# Side chains at the interface: a minibinder for a DUF7674 protein

How can a small helical protein cover exposed hydrocarbon while accommodating the carboxylates around it? That is the problem posed by this site on a DUF7674 domain-containing protein from Pseudomonadota, where proline, isoleucines and tyrosines lie among aspartates and glutamates.

Target sequence: MAFDTDRTGTWFVYGNTISSQAAGPRFADHLAARFPKVAATIDEADFGVLPIEVDALKLATREAIQKKDWPTASAHFTFVDEILESAGTELHEAIGISYLTNLFYGETSPEFAMARTLMPKRLAAALELMERHYEELR

Starting binder, 78 residues: SEKKSAEEYKEGLEEAAEIIYEGLKNAEFKSFHEFKALVKERYPDVIAELVRGLKKSSADALTEHLIGEVYLRIKGER

Predicted starting complex, target first:
Amino acid sequence: MAFDTDRTGTWFVYGNTISSQAAGPRFADHLAARFPKVAATIDEADFGVLPIEVDALKLATREAIQKKDWPTASAHFTFVDEILESAGTELHEAIGISYLTNLFYGETSPEFAMARTLMPKRLAAALELMERHYEELR
Amino acid sequence: SEKKSAEEYKEGLEEAAEIIYEGLKNAEFKSFHEFKALVKERYPDVIAELVRGLKKSSADALTEHLIGEVYLRIKGER
Repeated sequence: MAFDTDRTGTWFVYGNTISSQAAGPRFADHLAARFPKVAATIDEADFGVLPIEVDALKLATREAIQKKDWPTASAHFTFVDEILESAGTELHEAIGISYLTNLFYGETSPEFAMARTLMPKRLAAALELMERHYEELR
Repeated sequence: SEKKSAEEYKEGLEEAAEIIYEGLKNAEFKSFHEFKALVKERYPDVIAELVRGLKKSSADALTEHLIGEVYLRIKGER
């Protein structure tokens, strides 16, 4: 059976998505290794729910931007950019929606303008793409 | 009410997304803002069941992801 195919990954089908291990280590594992204080804000029962895990980092990045803690904001952006290099479709979508859009949508303050200048080139391009999707229908 | 397991939230997200997609895939809207309002008007019970047991920040995160996921799916088909 032609199973659900995404643009970037391979999926197993029957009984459930017991298909391939395309994504590697979980986002939460990467988060805990690099930003343990952020990972600690995730309720234990929420681990495994990708949008909630990604939102924990989004909240931390928003706080860093609001405090003008540019080294922290830049470190978060670099981490997300690195994750995107090998992200499957599900993680890529969560980063696009739960991190990029939810962090920047509707934000016009100078702090967020500064934050944009700190983003790695690929991540900034991903943000612009998400913004076009959300504005296209006017 | 009691909190669900992570697996139950993941399954609930998939179910909620399919329900809303099937109901709104042919709906008229001009923006993400309009789409979000339409989802909240037409499917408040679906959202409430999905997020039951989550604290507000987690509930908001899952709701925004749900709406964004369905929005992008519909746009990708048009």

All structures and outcomes here are computed, so the rankings reflect predictions rather than measured affinities. Each mutant is made from, and compared with, the best design so far, called the template. Substitutions are always in the binder.

## A6S and E64Q

Q: A6 in helix 1 rests on target G48, and E64 in helix 4 grazes target I97 and N102. What do A6S and E64Q do?

A: They are predicted to be harmless, and the template stays. S6 keeps the G48 contact and Q64 hydrogen-bonds to N102, without evident benefit.

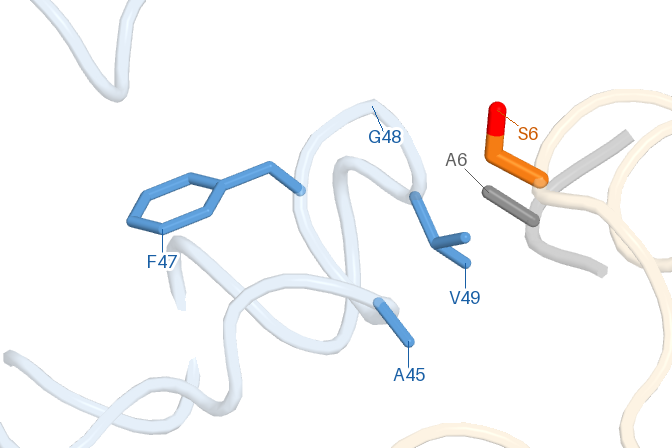
A6S near target G48 and V49, with the old side chain gray, the new one orange and target residues blue. In every panel, a dashed line is a polar contact in that particular model; the text counts only contacts that most of the models share.

## L54D and E69Q

Q: Loop residue L54 lies against target I52, while E69 in helix 4 meets the like-charged target E93. How does L54D with E69Q fare?

A: It ranks lower and is dropped. The pose shifts, and although Q69 hydrogen-bonds to E93, D54 gives up I52 and approaches target D46. Lost packing and charge repulsion probably dominate.

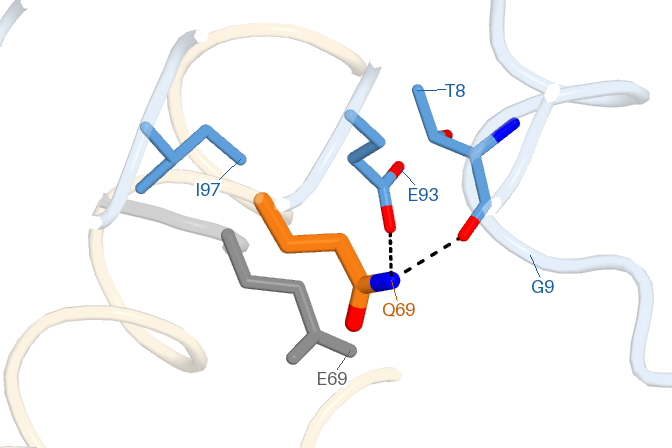
E69Q beside target E93 and I97.

## S31V and L62S

Q: Loop residue S31 has no lasting contact, and L62 in helix 4 covers target P51. What follows from S31V and L62S?

A: Predicted binding is far weaker, so the template stands. The mutant cannot be placed reliably, leaving the loss of nonpolar cover for P51 as only a plausible cause.

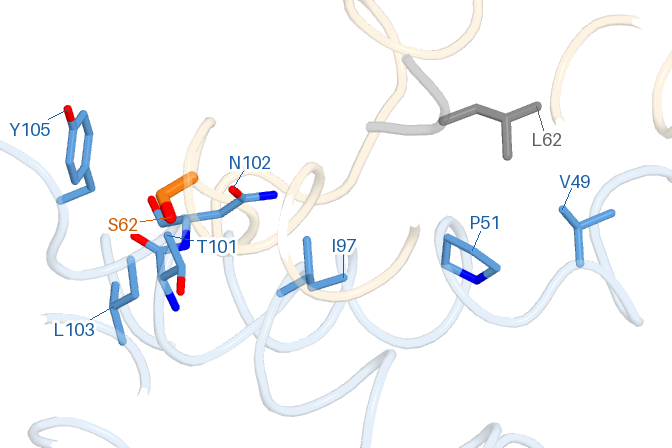
L62S, overlaid on the template's pose, near target V49, P51 and I97.

## F32V and A61M

Q: F32 in helix 2 touches target Y105 and Y134, and A61 in helix 4 touches target D55. Where does F32V with A61M rank?

A: It scores far below the template and is discarded. V32 reaches only Y134, while M61 remains against D55. Reduced aromatic packing, crowding at position 61, or both may be responsible.

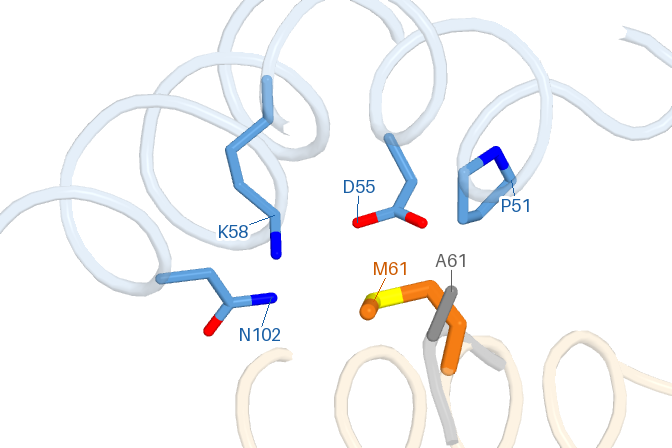
A61M beside target P51 and D55.

## F32Y and H33W

Q: Next to F32 and its two target tyrosines, binder H33 makes no persistent contact. What about F32Y with H33W?

A: This mutant ranks higher and becomes the template. Y32 keeps both tyrosines and W33 merely brushes target Y105, so the contacts hardly explain the gain.

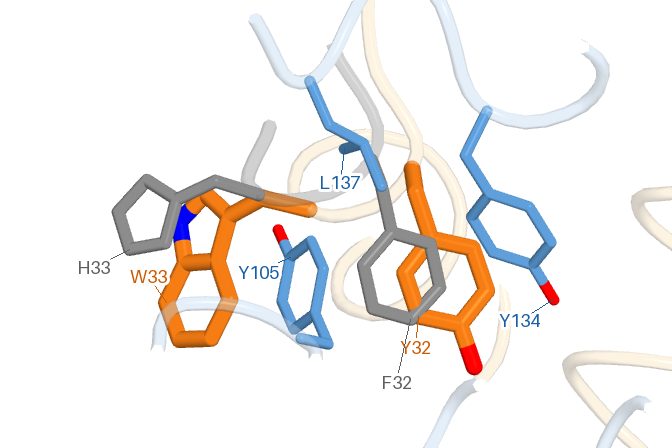
F32Y and H33W with target Y105, Y134 and L137.

## E69K and K75T

Q: In helix 4, E69 still faces target E93, and K75 just reaches target E136. What do E69K and K75T bring?

A: The pair is predicted to be helpful and is carried forward. K69 forms a salt bridge with E93, while T75 grazes target H133. Turning repulsion into attraction is the likely reason, though neither substitution is tested alone.

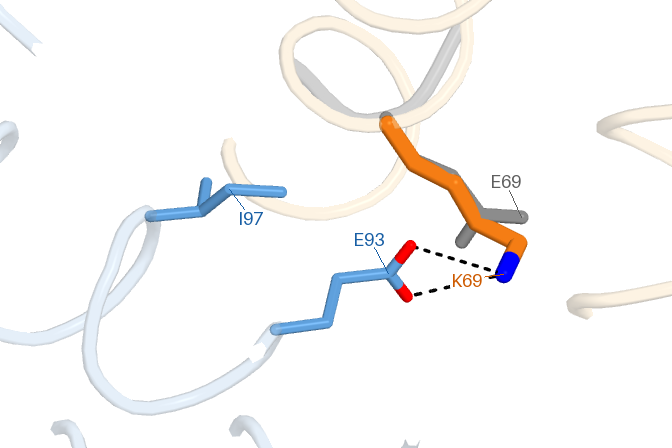
E69K beside target E93 and I97.

## H65D and G68S

Q: H65 in helix 4 nestles among target P51, E93, A94 and I97 and hydrogen-bonds to S98. Binder G68 skims target I97 and Y134. How do H65D and G68S compare?

A: They score below the template, which stays. S68 packs against I97 and hydrogen-bonds to Y134, but D65 retains only P51. Trading a ring for an acid near E93 probably costs more than serine adds.

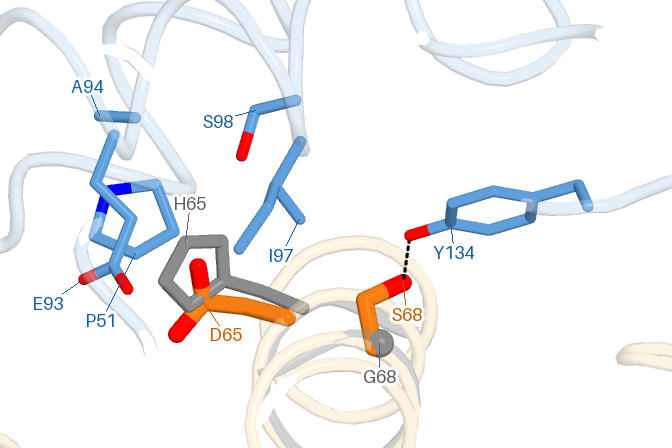
H65D and G68S among target P51, E93, I97 and Y134.

## Y32M and H65F

Q: Binder Y32 contacts target Y105 and Y134, and binder H65 occupies the patch beside target S98. What happens with Y32M and H65F?

A: The ranking is about level, and the template is unchanged. M32 touches only Y134, while F65 keeps histidine's packing without the S98 bond. This suggests that filling the patch matters more than that bond.

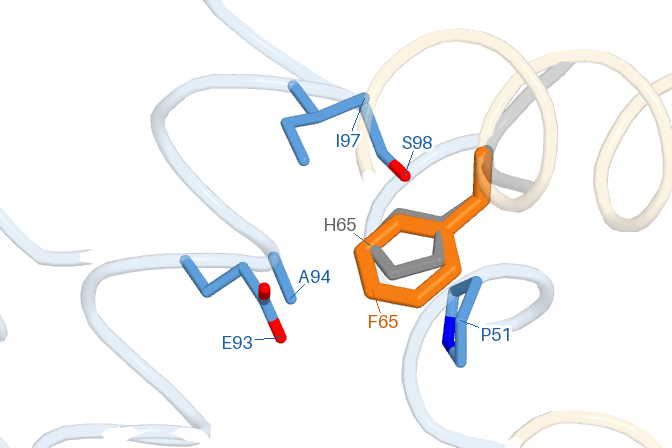
H65F near target P51, I97 and S98, with the old binder overlaid on the new pose.

## A61L and L62G

Q: Binder A61 now contacts target I52 and D55, and its neighbor L62 sits on target P51. What is the effect of A61L with L62G?

A: It is predicted to be very harmful and is dropped. L61 keeps alanine's partners, but G62 loses P51, and contacts with target D46 and Y105 are lost elsewhere. L62 may help seat the whole binder.

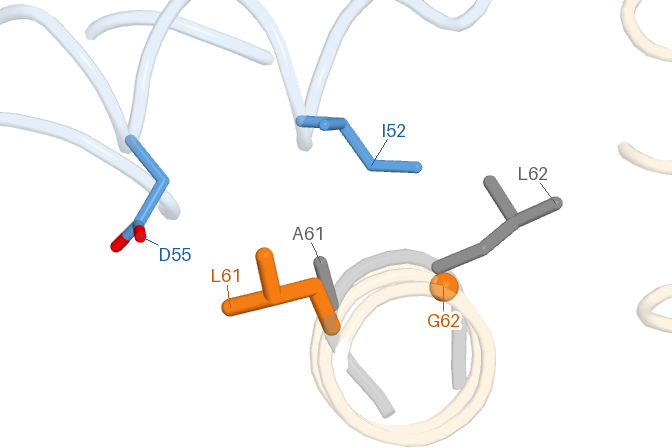
A61L and L62G near target I52 and D55, with the old binder overlaid on the new pose.

## K10I and L62R

Q: K10 in helix 1 lightly touches target E90, and binder L62 covers target P51. How does K10I with L62R rank?

A: It ranks far lower, so the template stands. I10 has no stable partner, and R62 lies against target V49 and I52 instead of P51. A long, charged side chain seems a poor replacement for leucine on this nonpolar surface.

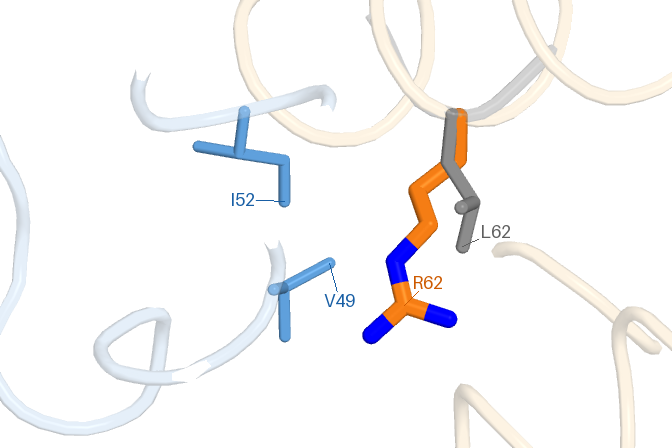
L62R near target V49 and I52, with the old binder overlaid on the new pose.

## S57R

Q: S57 in helix 4 has no consistent target contact. What does S57R do?

A: Predicted binding is stronger, and R57 joins the template. It hydrogen-bonds to the backbone and side chain of target T41 and packs against T41 and L59. Arginine's reach probably recruits surface that serine cannot, although binder K55 stops packing against target D43.

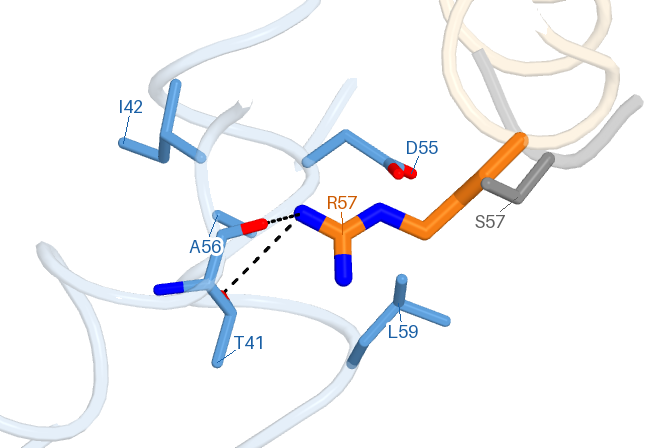
S57R with target T41 and L59.

## A61Y and G68F

Q: Binder A61 sits against target I52 and D55, while binder G68 scarcely meets target I97 and Y134. What follows from A61Y and G68F?

A: The mutant scores below the template and is set aside. F68 contacts target I97, T101, H133 and Y134. Y61 touches target D55 and L59, while binder R57 loses its packing and one T41 hydrogen bond, suggesting that tyrosine displaces it.

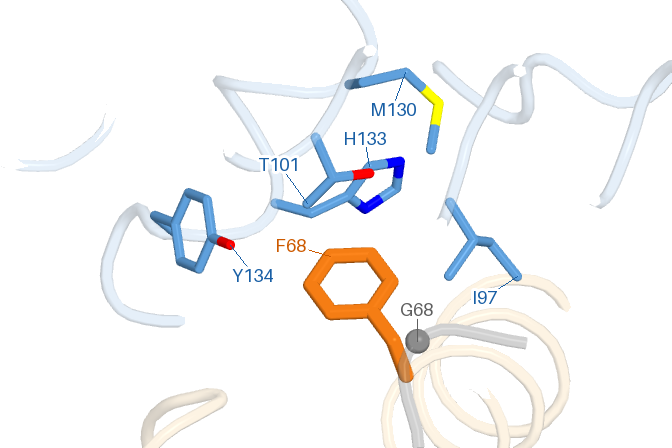
G68F among target I97, T101, H133 and Y134.

## E7A

Q: E7 in helix 1 has no regular partner on the target. How does E7A fare?

A: It is predicted to be harmless, and the template keeps E7. Alanine also makes no lasting contact, as expected outside the interface.

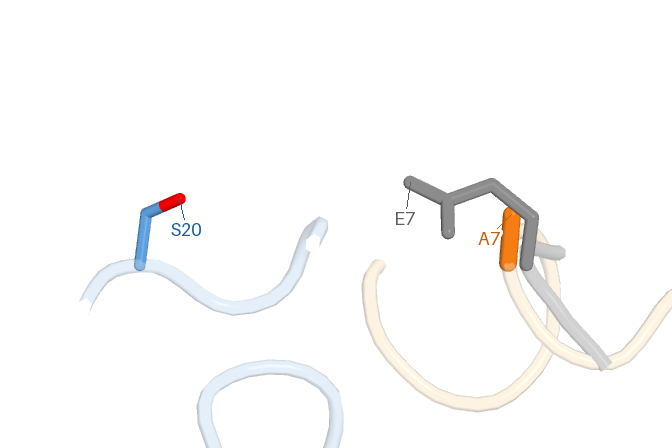
E7A with target S20.

## Y32F

Q: Binder Y32 lies against target Y105 and Y134. What happens when Y32F removes its hydroxyl?

A: Predicted binding is about the same, and Y32 stays. Phenylalanine keeps both contacts, so the hydroxyl appears dispensable.

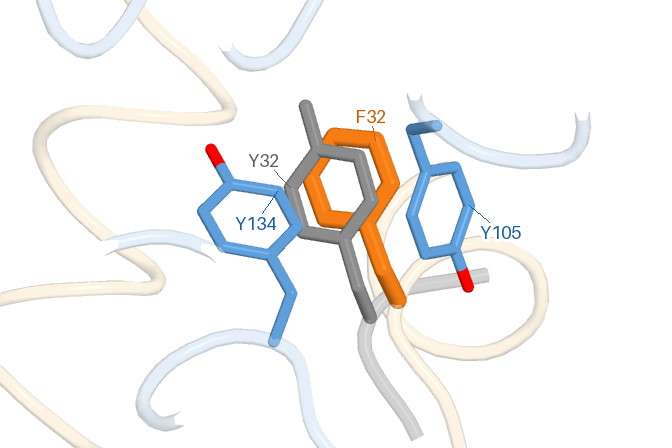
Y32F with target Y105 and Y134.

## K30L

Q: Loop residue K30 brushes target E136 and L137. Where does K30L rank?

A: It ranks alongside the template and is not adopted. L30 makes a backbone-to-backbone hydrogen bond with L137, an interaction that needs no particular side chain.

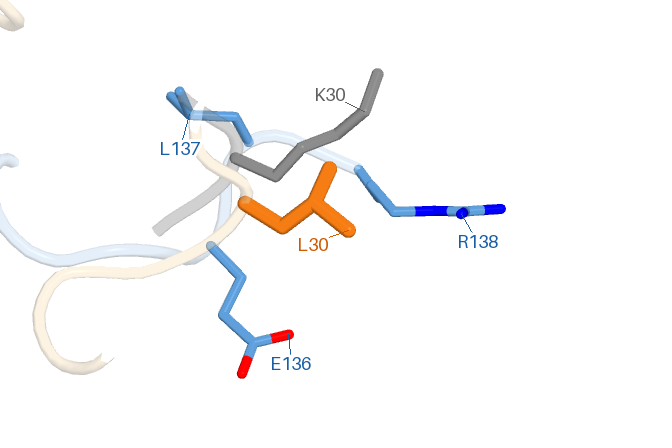
K30L near target E136, L137 and R138.

## W33K

Q: W33 in helix 2 now rests on target Y105. What does W33K change?

A: The ranking hardly moves, and the template stays. K33 has no sustained contact, suggesting that tryptophan's packing contributes little here.

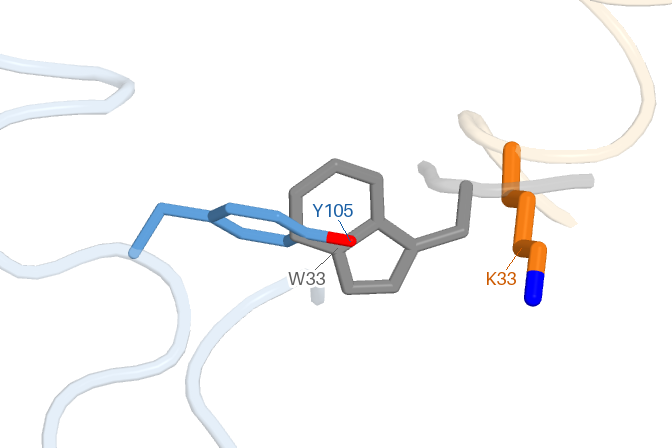
W33K beside target Y105.

## K3H and W33D

Q: Loop residue K3 touches target A45 and forms a salt bridge with D46, while binder W33 rests on target Y105. How do K3H and W33D fare?

A: Together they score above the template and are kept. H3 retains A45 and hydrogen-bonds to D46. D33 packs against Y105 and hydrogen-bonds to it through both backbone and side chain. Those bonds may explain the gain, but neither substitution is isolated.

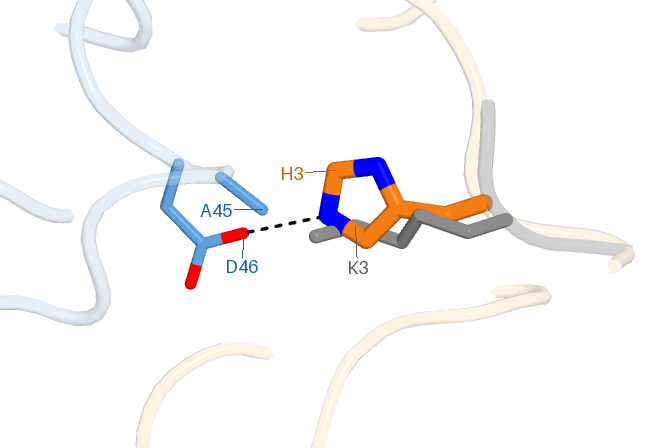
K3H with target A45 and D46.

## What this target wants from a binder

The best design carries K3H, F32Y, H33D, S57R, E69K and K75T relative to the start. It ranks far higher than the starting binder, with a confidently predicted interface.

Final sequence: SEHKSAEEYKEGLEEAAEIIYEGLKNAEFKSYDEFKALVKERYPDVIAELVRGLKKRSADALTEHLIGKVYLRITGER

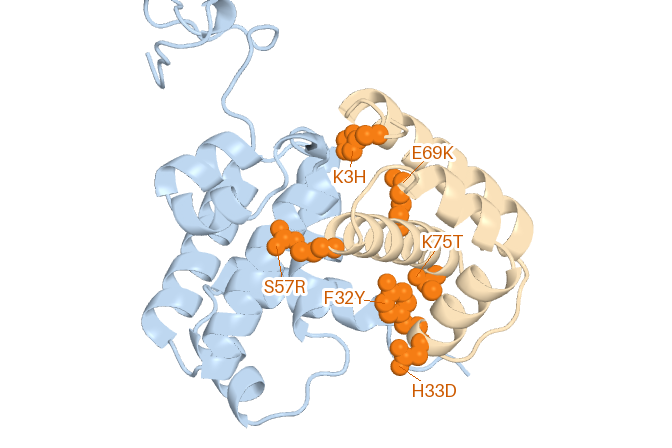
The final complex, with the target pale blue, the binder pale orange and side chains that differ from the start as orange spheres.

The predictions favor an interface built around binder helix 4: leucine at 62 over target P51, a ring at 65 against target A94 and I97, and arginine at 57 reaching target T41 and L59. Lysine at 69 complements target E93, while binder L54 covers target I52, and binder Y71 and L72 meet target H133.

At the edges, the models favor phenylalanine or tyrosine at 32 against target Y105 and Y134, though methionine is tolerated in one pairing. They also favor hydrogen-bonding side chains at 3 and 33, facing target D46 and Y105.

The predictions argue against replacing binder L62 with small or charged residues, placing acids near target D46 or E93, and enlarging binder A61 or G68. These cautions come from paired substitutions, so each position's share remains an inference.